The binder covered a patch of strands and adjoining loops on a replication initiation factor domain-containing protein from Gammaproteobacteria. This surface mixed exposed hydrophobic side chains, including tryptophans, with acidic and basic ones.

Target sequence: MDYHVTRADACVDWVEEGLFDSLSAHLIAYAKDNGISINQQGDWARGQARTLYLGSPQSPVRICLYEKGYEQGGGAPLDWTRLEVRVKPK

Starting nanobody: QVQLQESGGGLVQAGGSLRLSCAASGSVSPLDPIGWYRQAPGKQREFVAISPILQPILAGSVKGRFTISRDNAKNTVYLQMNSLEPEDTAVYYCNVDRGITDYWGQGTQVTVSA

The two are predicted to dock like this:
């Protein structure tokens, strides 16, 4: 089977109080231990609508963890955490 | 290229039930989250439900009345709507939400009469 993958993404979603805090802390520690770049966006001081990026935008693999519920509106759970693994071909 | 085809909409009286279907085709996998949004006239589109890999997620306003299920062999997601209220009247859109890339169906009308 011949194919050319320009981007492959996978997502996992949870609704669980406190999960973003615990998982982001583990991922940040992992990134620091392995020299992986970290970018944090959103209101980390209040713990709202946060996004954590591991890896640079040019990296072949990038991890994105975020509070998905804040994007959705319409009564979506605010403790909705999404983890994305973004893979770029060489 | 993902194609989404909604079906099952219609007119129903308050207290009734409808089951919506969203058949997905093209480059879609069992790992892709598939869900439902709705838009009533003059309102913004709002989240209803999504069926990701682990557990379904529903908006608070429909919890306990709606359920979402997925048949991966058919690449089809179902929205079972029970105890319908006139406020549920809207065009219901199926969506594949992969984070960066979104795909949308054309929508199916649900009308709930008093």

Residues are numbered sequentially along each chain, not by an antibody scheme. All structures and binding effects described here were predicted by computation, and none was measured. Each mutant was made from, and compared with, the best design so far, called the template. Edits were always in the binder.

The first mutant combined Leu54Tyr and Ile57Val in CDR2. Leu54 had packed against target Val12 and Trp14, and Ile57 against target Val15, Pro77 and Trp80. It ranked lower and had no reliable pose. A bulkier 54 or a shorter 57 may have spoiled the hydrophobic fit.

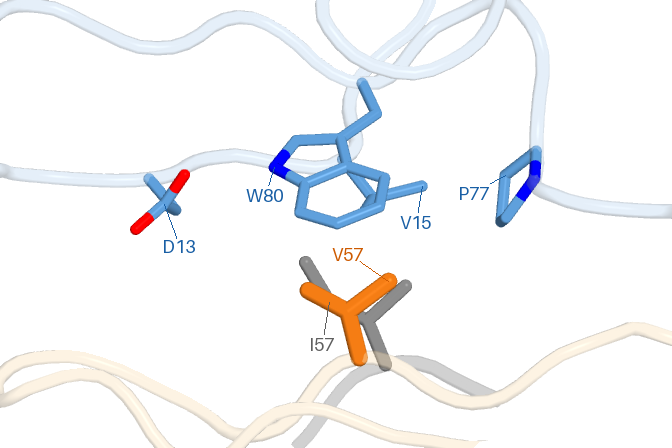
Ile57Val near target Val15, Pro77 and Trp80, with the old side chain gray, the new one orange and target residues blue. Each close-up shows one of several predicted models, with close polar atoms joined by dashes; some don't hold up in repeat predictions, and the text doesn't count them.

In CDR3, Ile100His was paired with Asp102Tyr. Ile100 had lain against target Arg7 and Arg86, while Asp102 had no steady partner. Predicted binding was stronger, and this became the template. His100 hydrogen-bonded to target Arg7, and Tyr102 to target Lys68. Polar groups able to reach these charged residues plausibly helped, though neither edit was tested alone.

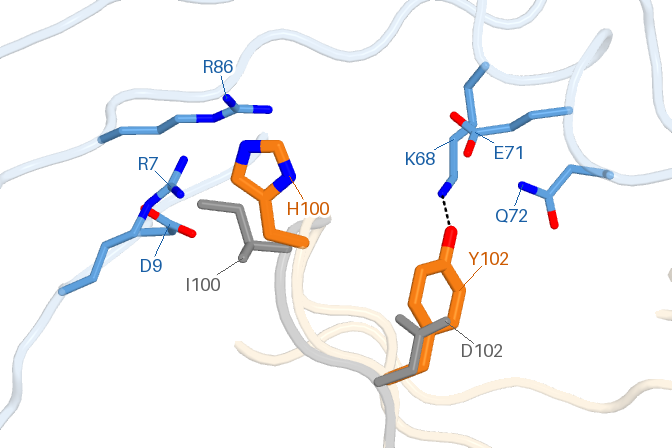
Ile100His and Asp102Tyr with target Arg7, Asp9, Lys68 and Arg86.

Pro52Ser changed a CDR2 residue that rested on target Asp13. The edit was predicted to be beneficial and was kept. Ser52 still packed there and added a hydrogen bond, which proline cannot donate. Binder Gln55 also gained contacts with target Trp14 and the Val15 backbone, although His100 left Arg7. The hydroxyl, and perhaps a freer loop, seemed to suit this strand.

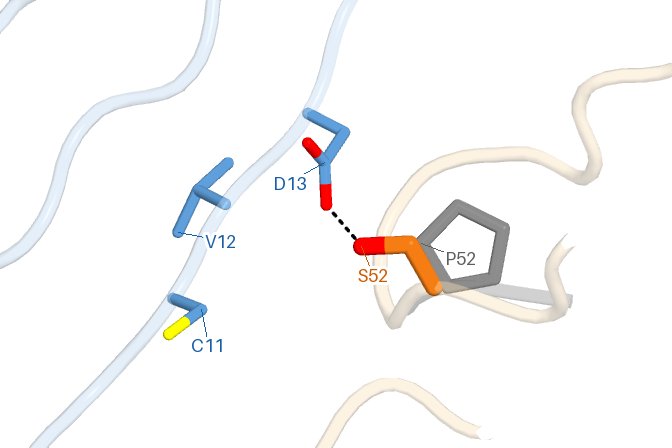
Pro52Ser beside target Cys11, Val12 and Asp13.

Pro33Glu, Ile53Leu and Ile57Arg came together. Pro33, in CDR1, had packed on target Cys11, Ile53 had grazed Cys11 and Val12, and Ile57 had sat among Val15, Pro77 and Trp80. The mutant ranked far lower, with no trustworthy pose. Putting charges on nonpolar contacts was a likely cause.

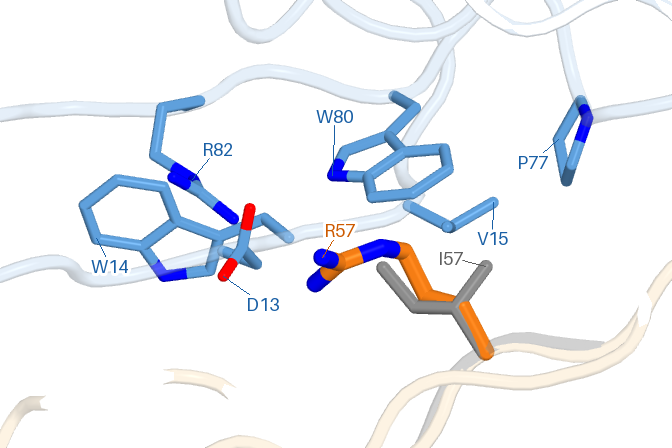
Ile57Arg, superposed on the template's pose, near target Val15, Pro77 and Trp80.

Leu58Tyr altered a CDR2 residue that only brushed target Pro77. It was predicted to be neutral and was not adopted. Binder Ile57 picked up target Asp13, but the tyrosine stayed as peripheral as the leucine, which probably explained the indifference.

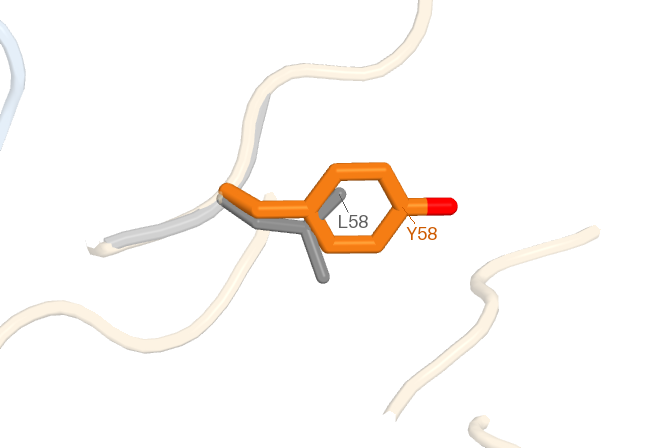
Leu58Tyr, with no target residue close enough to be drawn.

Ser52Pro and Tyr102Asp restored starting residues, alongside His100Gly. In this template, Ser52 hydrogen-bonded to target Asp13, His100 packed and hydrogen-bonded with Asp9 and Arg86, and Tyr102 only skimmed Lys68 and Glu71. Predicted affinity was far lower. Pro52 merely packed, Gly100 hardly reached Asp9, Asp102 had no stable contact, and binder Gln55 lost its hold. The combined loss of polar contacts probably accounted for the drop.

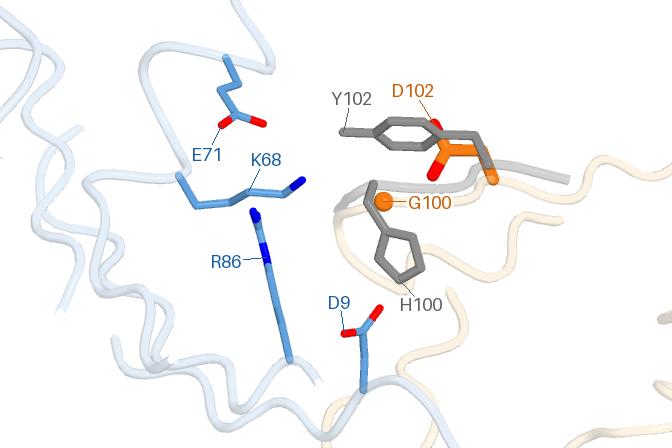
His100Gly and Tyr102Asp with target Asp9, Lys68, Glu71 and Arg86.

Pro33Asn replaced the ring that lay on target Cys11. Predicted binding was weaker. Asn33 hydrogen-bonded to target Asp13 instead, and binder His100 gained a backbone bond to Asp9. However, Ser52 stopped packing on Asp13, and binder Asp97 lost its backbone bond to target Arg82. The new bonds apparently did not repay the disturbed fit.

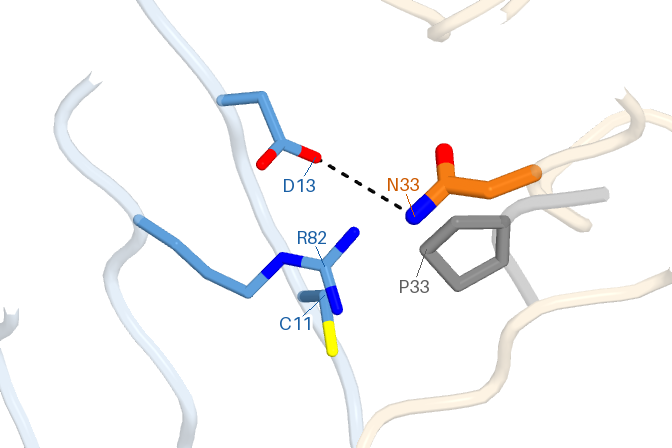
Pro33Asn among target Cys11, Asp13 and Arg82.

Another mutant carried Leu54Val, Gln55Met and Asp97Val. Leu54 had covered target Val12 and Trp14, Gln55 had engaged Trp14 and the Val15 backbone, and Asp97 in CDR3 had formed salt bridges with Lys68 and Arg82. It ranked far lower, and its pose was uncertain. Removing the acid from between basic residues was a plausible cost, but the CDR2 edits could also have contributed.

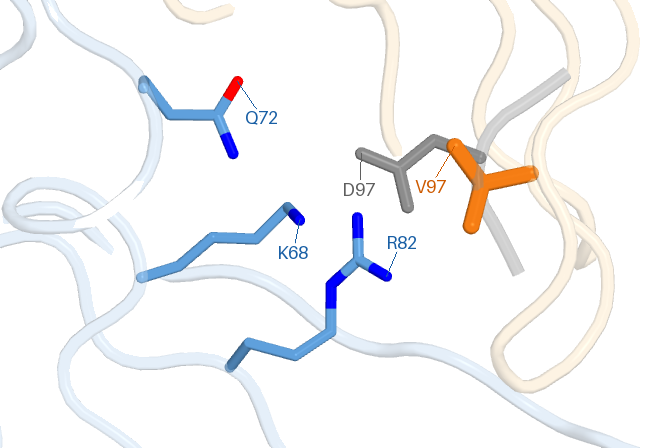
Asp97Val, superposed on the template's pose, near target Lys68, Gln72 and Arg82.

Ile50Pro and Tyr102Leu changed, respectively, a CDR2 residue packed on target Trp80 and one at the fringe of Lys68 and Glu71. The pair was predicted to be strongly deleterious. No dependable pose emerged. Proline may have distorted the binder's backbone and uncovered Trp80, though its effect was not isolated.

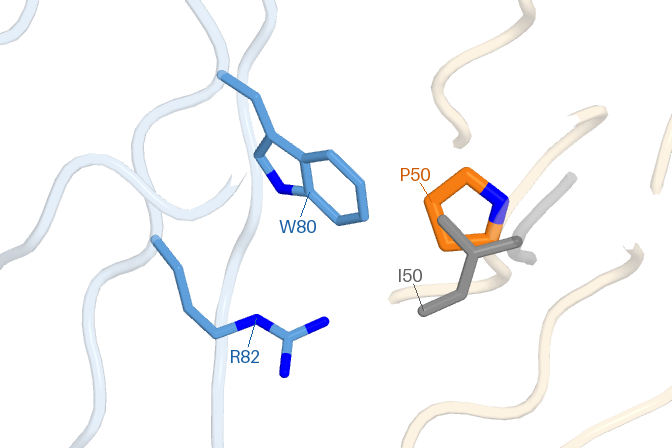
Ile50Pro near target Trp80 and Arg82.

Ile57Pro, on its own, changed the side chain nestled against target Val15, Pro77 and Trp80. Predicted affinity was much lower. Pro57 touched Asp13, Val15 and Trp80 but missed Pro77. Binder Pro33 gained target Arg82, while Gln55 slipped off Trp14. Hydrophobicity alone seemed insufficient here, and isoleucine's reach and backbone geometry probably mattered.

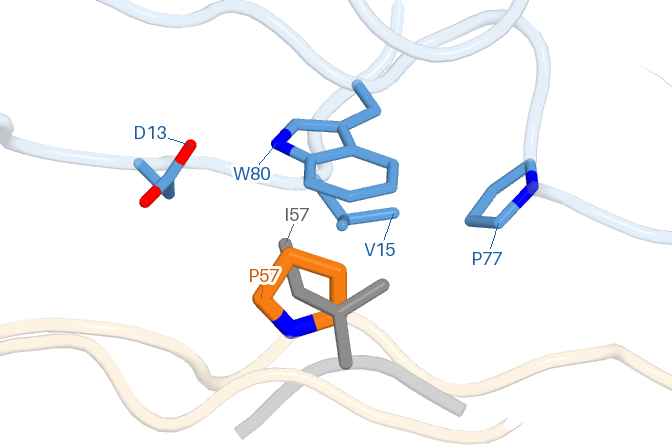
Ile57Pro with target Asp13, Val15, Pro77 and Trp80.

Gly99Pro edited a CDR3 residue that lay loosely by target Tyr66, Arg82 and Glu84. This mutant ranked lower. Pro99 packed on Glu84, so the contacts did not explain the decline. The loop may have needed glycine's flexibility.

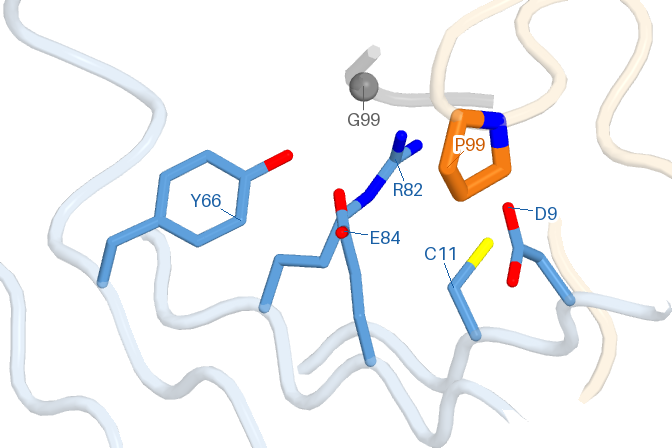
Gly99Pro near target Tyr66, Arg82 and Glu84.

Ser29Thr and Ile34Met in CDR1 were combined with Leu58Tyr. Neither CDR1 residue had steadily touched the target, and Leu58 had only grazed Pro77. The mutant ranked higher, and all three edits entered the template. The new side chains stayed just as remote, but binder Leu31 formed a backbone-to-backbone hydrogen bond with target Cys11, and Ser52 bonded to the Asp13 backbone. Since Leu58Tyr alone had been neutral, an indirect reshaping of CDR1 was a reasonable inference.

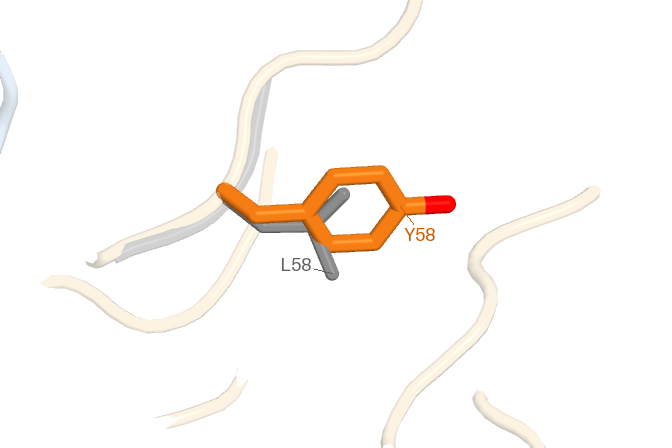
Leu58Tyr, shown without target residues because none lies close enough.

Ser52Asn was tried with Tyr58Arg and Arg98Leu. Ser52 had hydrogen-bonded to both the side chain and backbone of target Asp13, Tyr58 had skimmed Pro77, and Arg98 had lightly touched Cys11, Arg82 and Glu84. Predicted binding was much weaker. Asn52 packed without hydrogen bonding, and the other new residues remained marginal. Binder Leu31, Ile53 and Gln55 lost contacts along the same target strand, suggesting that asparagine might have been too large.

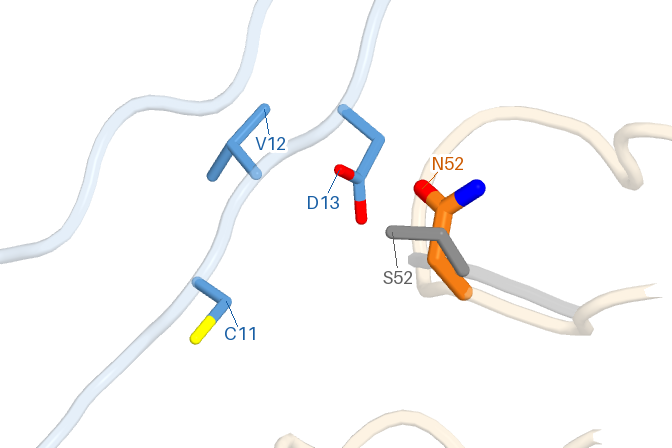
Ser52Asn beside target Cys11, Val12 and Asp13.

Ile53Arg, Ile57Phe and Ala59Leu each enlarged a CDR2 residue. Ile53 had packed on target Val12, Ile57 had met Val15, Pro77 and Trp80, and Ala59 had grazed Gly75 and Ala76. Together they ranked far lower. Arg53 left Val12, Phe57 traded Pro77 for Asp13, and Leu59 pressed on Gly75. Binder Phe47 shifted from target Gln72 toward Gly74 and Pro77, and Leu31 let go of Ala10 and Cys11. The added bulk may have tilted the binder.

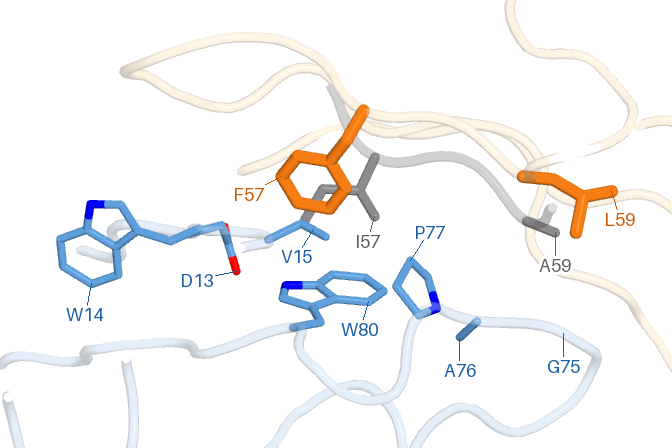
Ile57Phe and Ala59Leu with target Val15, Gly75, Pro77 and Trp80.

Pro33Ile, Ser52Asn and Leu54Gly all faced one target strand, where the old residues had contacted Cys11, Asp13, and Val12 with Trp14, respectively. The set was predicted to be highly deleterious. Ile33 kept Cys11 and binder Ile50 gained Asp13, but Asn52 scarcely reached Asp13, Gly54 held nothing, and Leu31 and Ile53 detached. Losing both serine's bonds and leucine's packing probably loosened the strand contact.

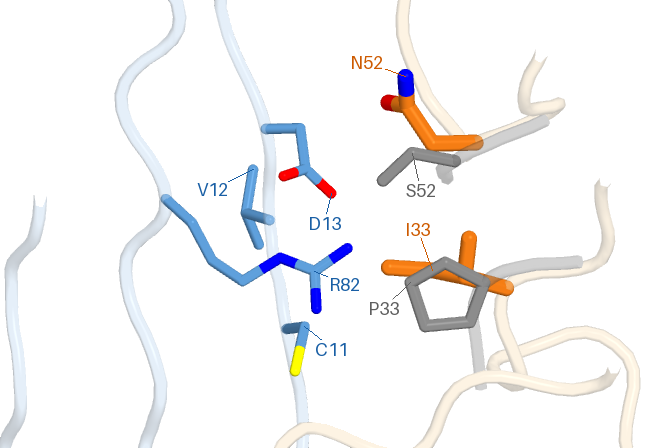
Pro33Ile and Ser52Asn near target Cys11, Val12, Asp13 and Arg82.

Leu54Met accompanied Tyr102Ser. Leu54 had packed on target Val12 and Trp14, and Tyr102 had hydrogen-bonded to Lys68. Predicted affinity was about the same, so the template stayed. Met54 preserved the packing, whereas Ser102 had no steady contact. Methionine seemed a fair substitute and the Lys68 bond dispensable, unless opposing effects cancelled.

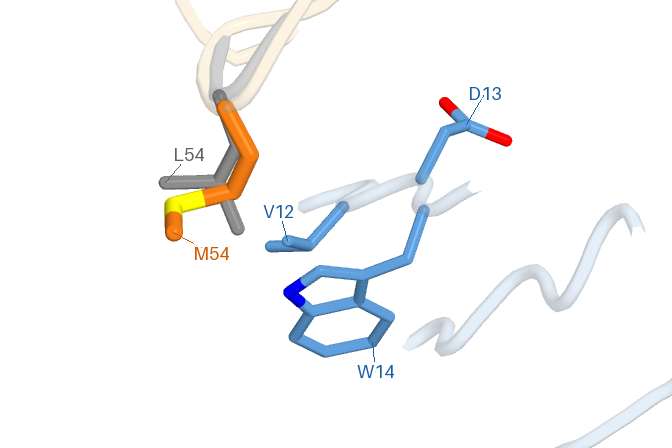
Leu54Met with target Val12, Asp13 and Trp14.

The best design overall carried Ser29Thr, Ile34Met, Pro52Ser, Leu58Tyr, Ile100His and Asp102Tyr. It ranked far higher than the starting nanobody, and its interface was predicted with confidence.

Final sequence: QVQLQESGGGLVQAGGSLRLSCAASGSVTPLDPMGWYRQAPGKQREFVAISSILQPIYAGSVKGRFTISRDNAKNTVYLQMNSLEPEDTAVYYCNVDRGHTYYWGQGTQVTVSA

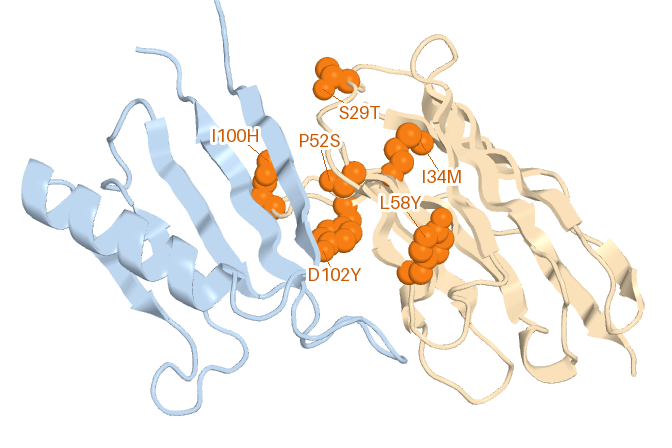
The final complex, with the target pale blue, the binder pale orange and side chains that differ from the start as orange spheres.

The predictions favored a binder that fitted closely along the target strand from Ala10 to Val15. That meant a backbone bond from Leu31 to Cys11, proline at 33, a small hydroxyl at 52 for Asp13, and Gln55 reaching the Val15 backbone. Medium-sized hydrophobic side chains did the packing: Ile53 and leucine or methionine at 54 on the Val12 and Trp14 patch, and Ile50 and Ile57 around Trp80. Framework Tyr37, Phe47 and Gly60, never edited, held the target loop from Gln72 to Ala76.

On the charged side, the favored designs kept acidic Asp97 between target Lys68 and Arg82, glycine at 99, and polar His100 by Asp9, while positions 58 and 102 appeared more forgiving. The predictions argued against proline at 57 or 99 and asparagine at 33. From combined edits only, they also argued against proline at 50, asparagine at 52, removing the acid at 97, and adding charge or bulk to the hydrophobic contacts of CDR2.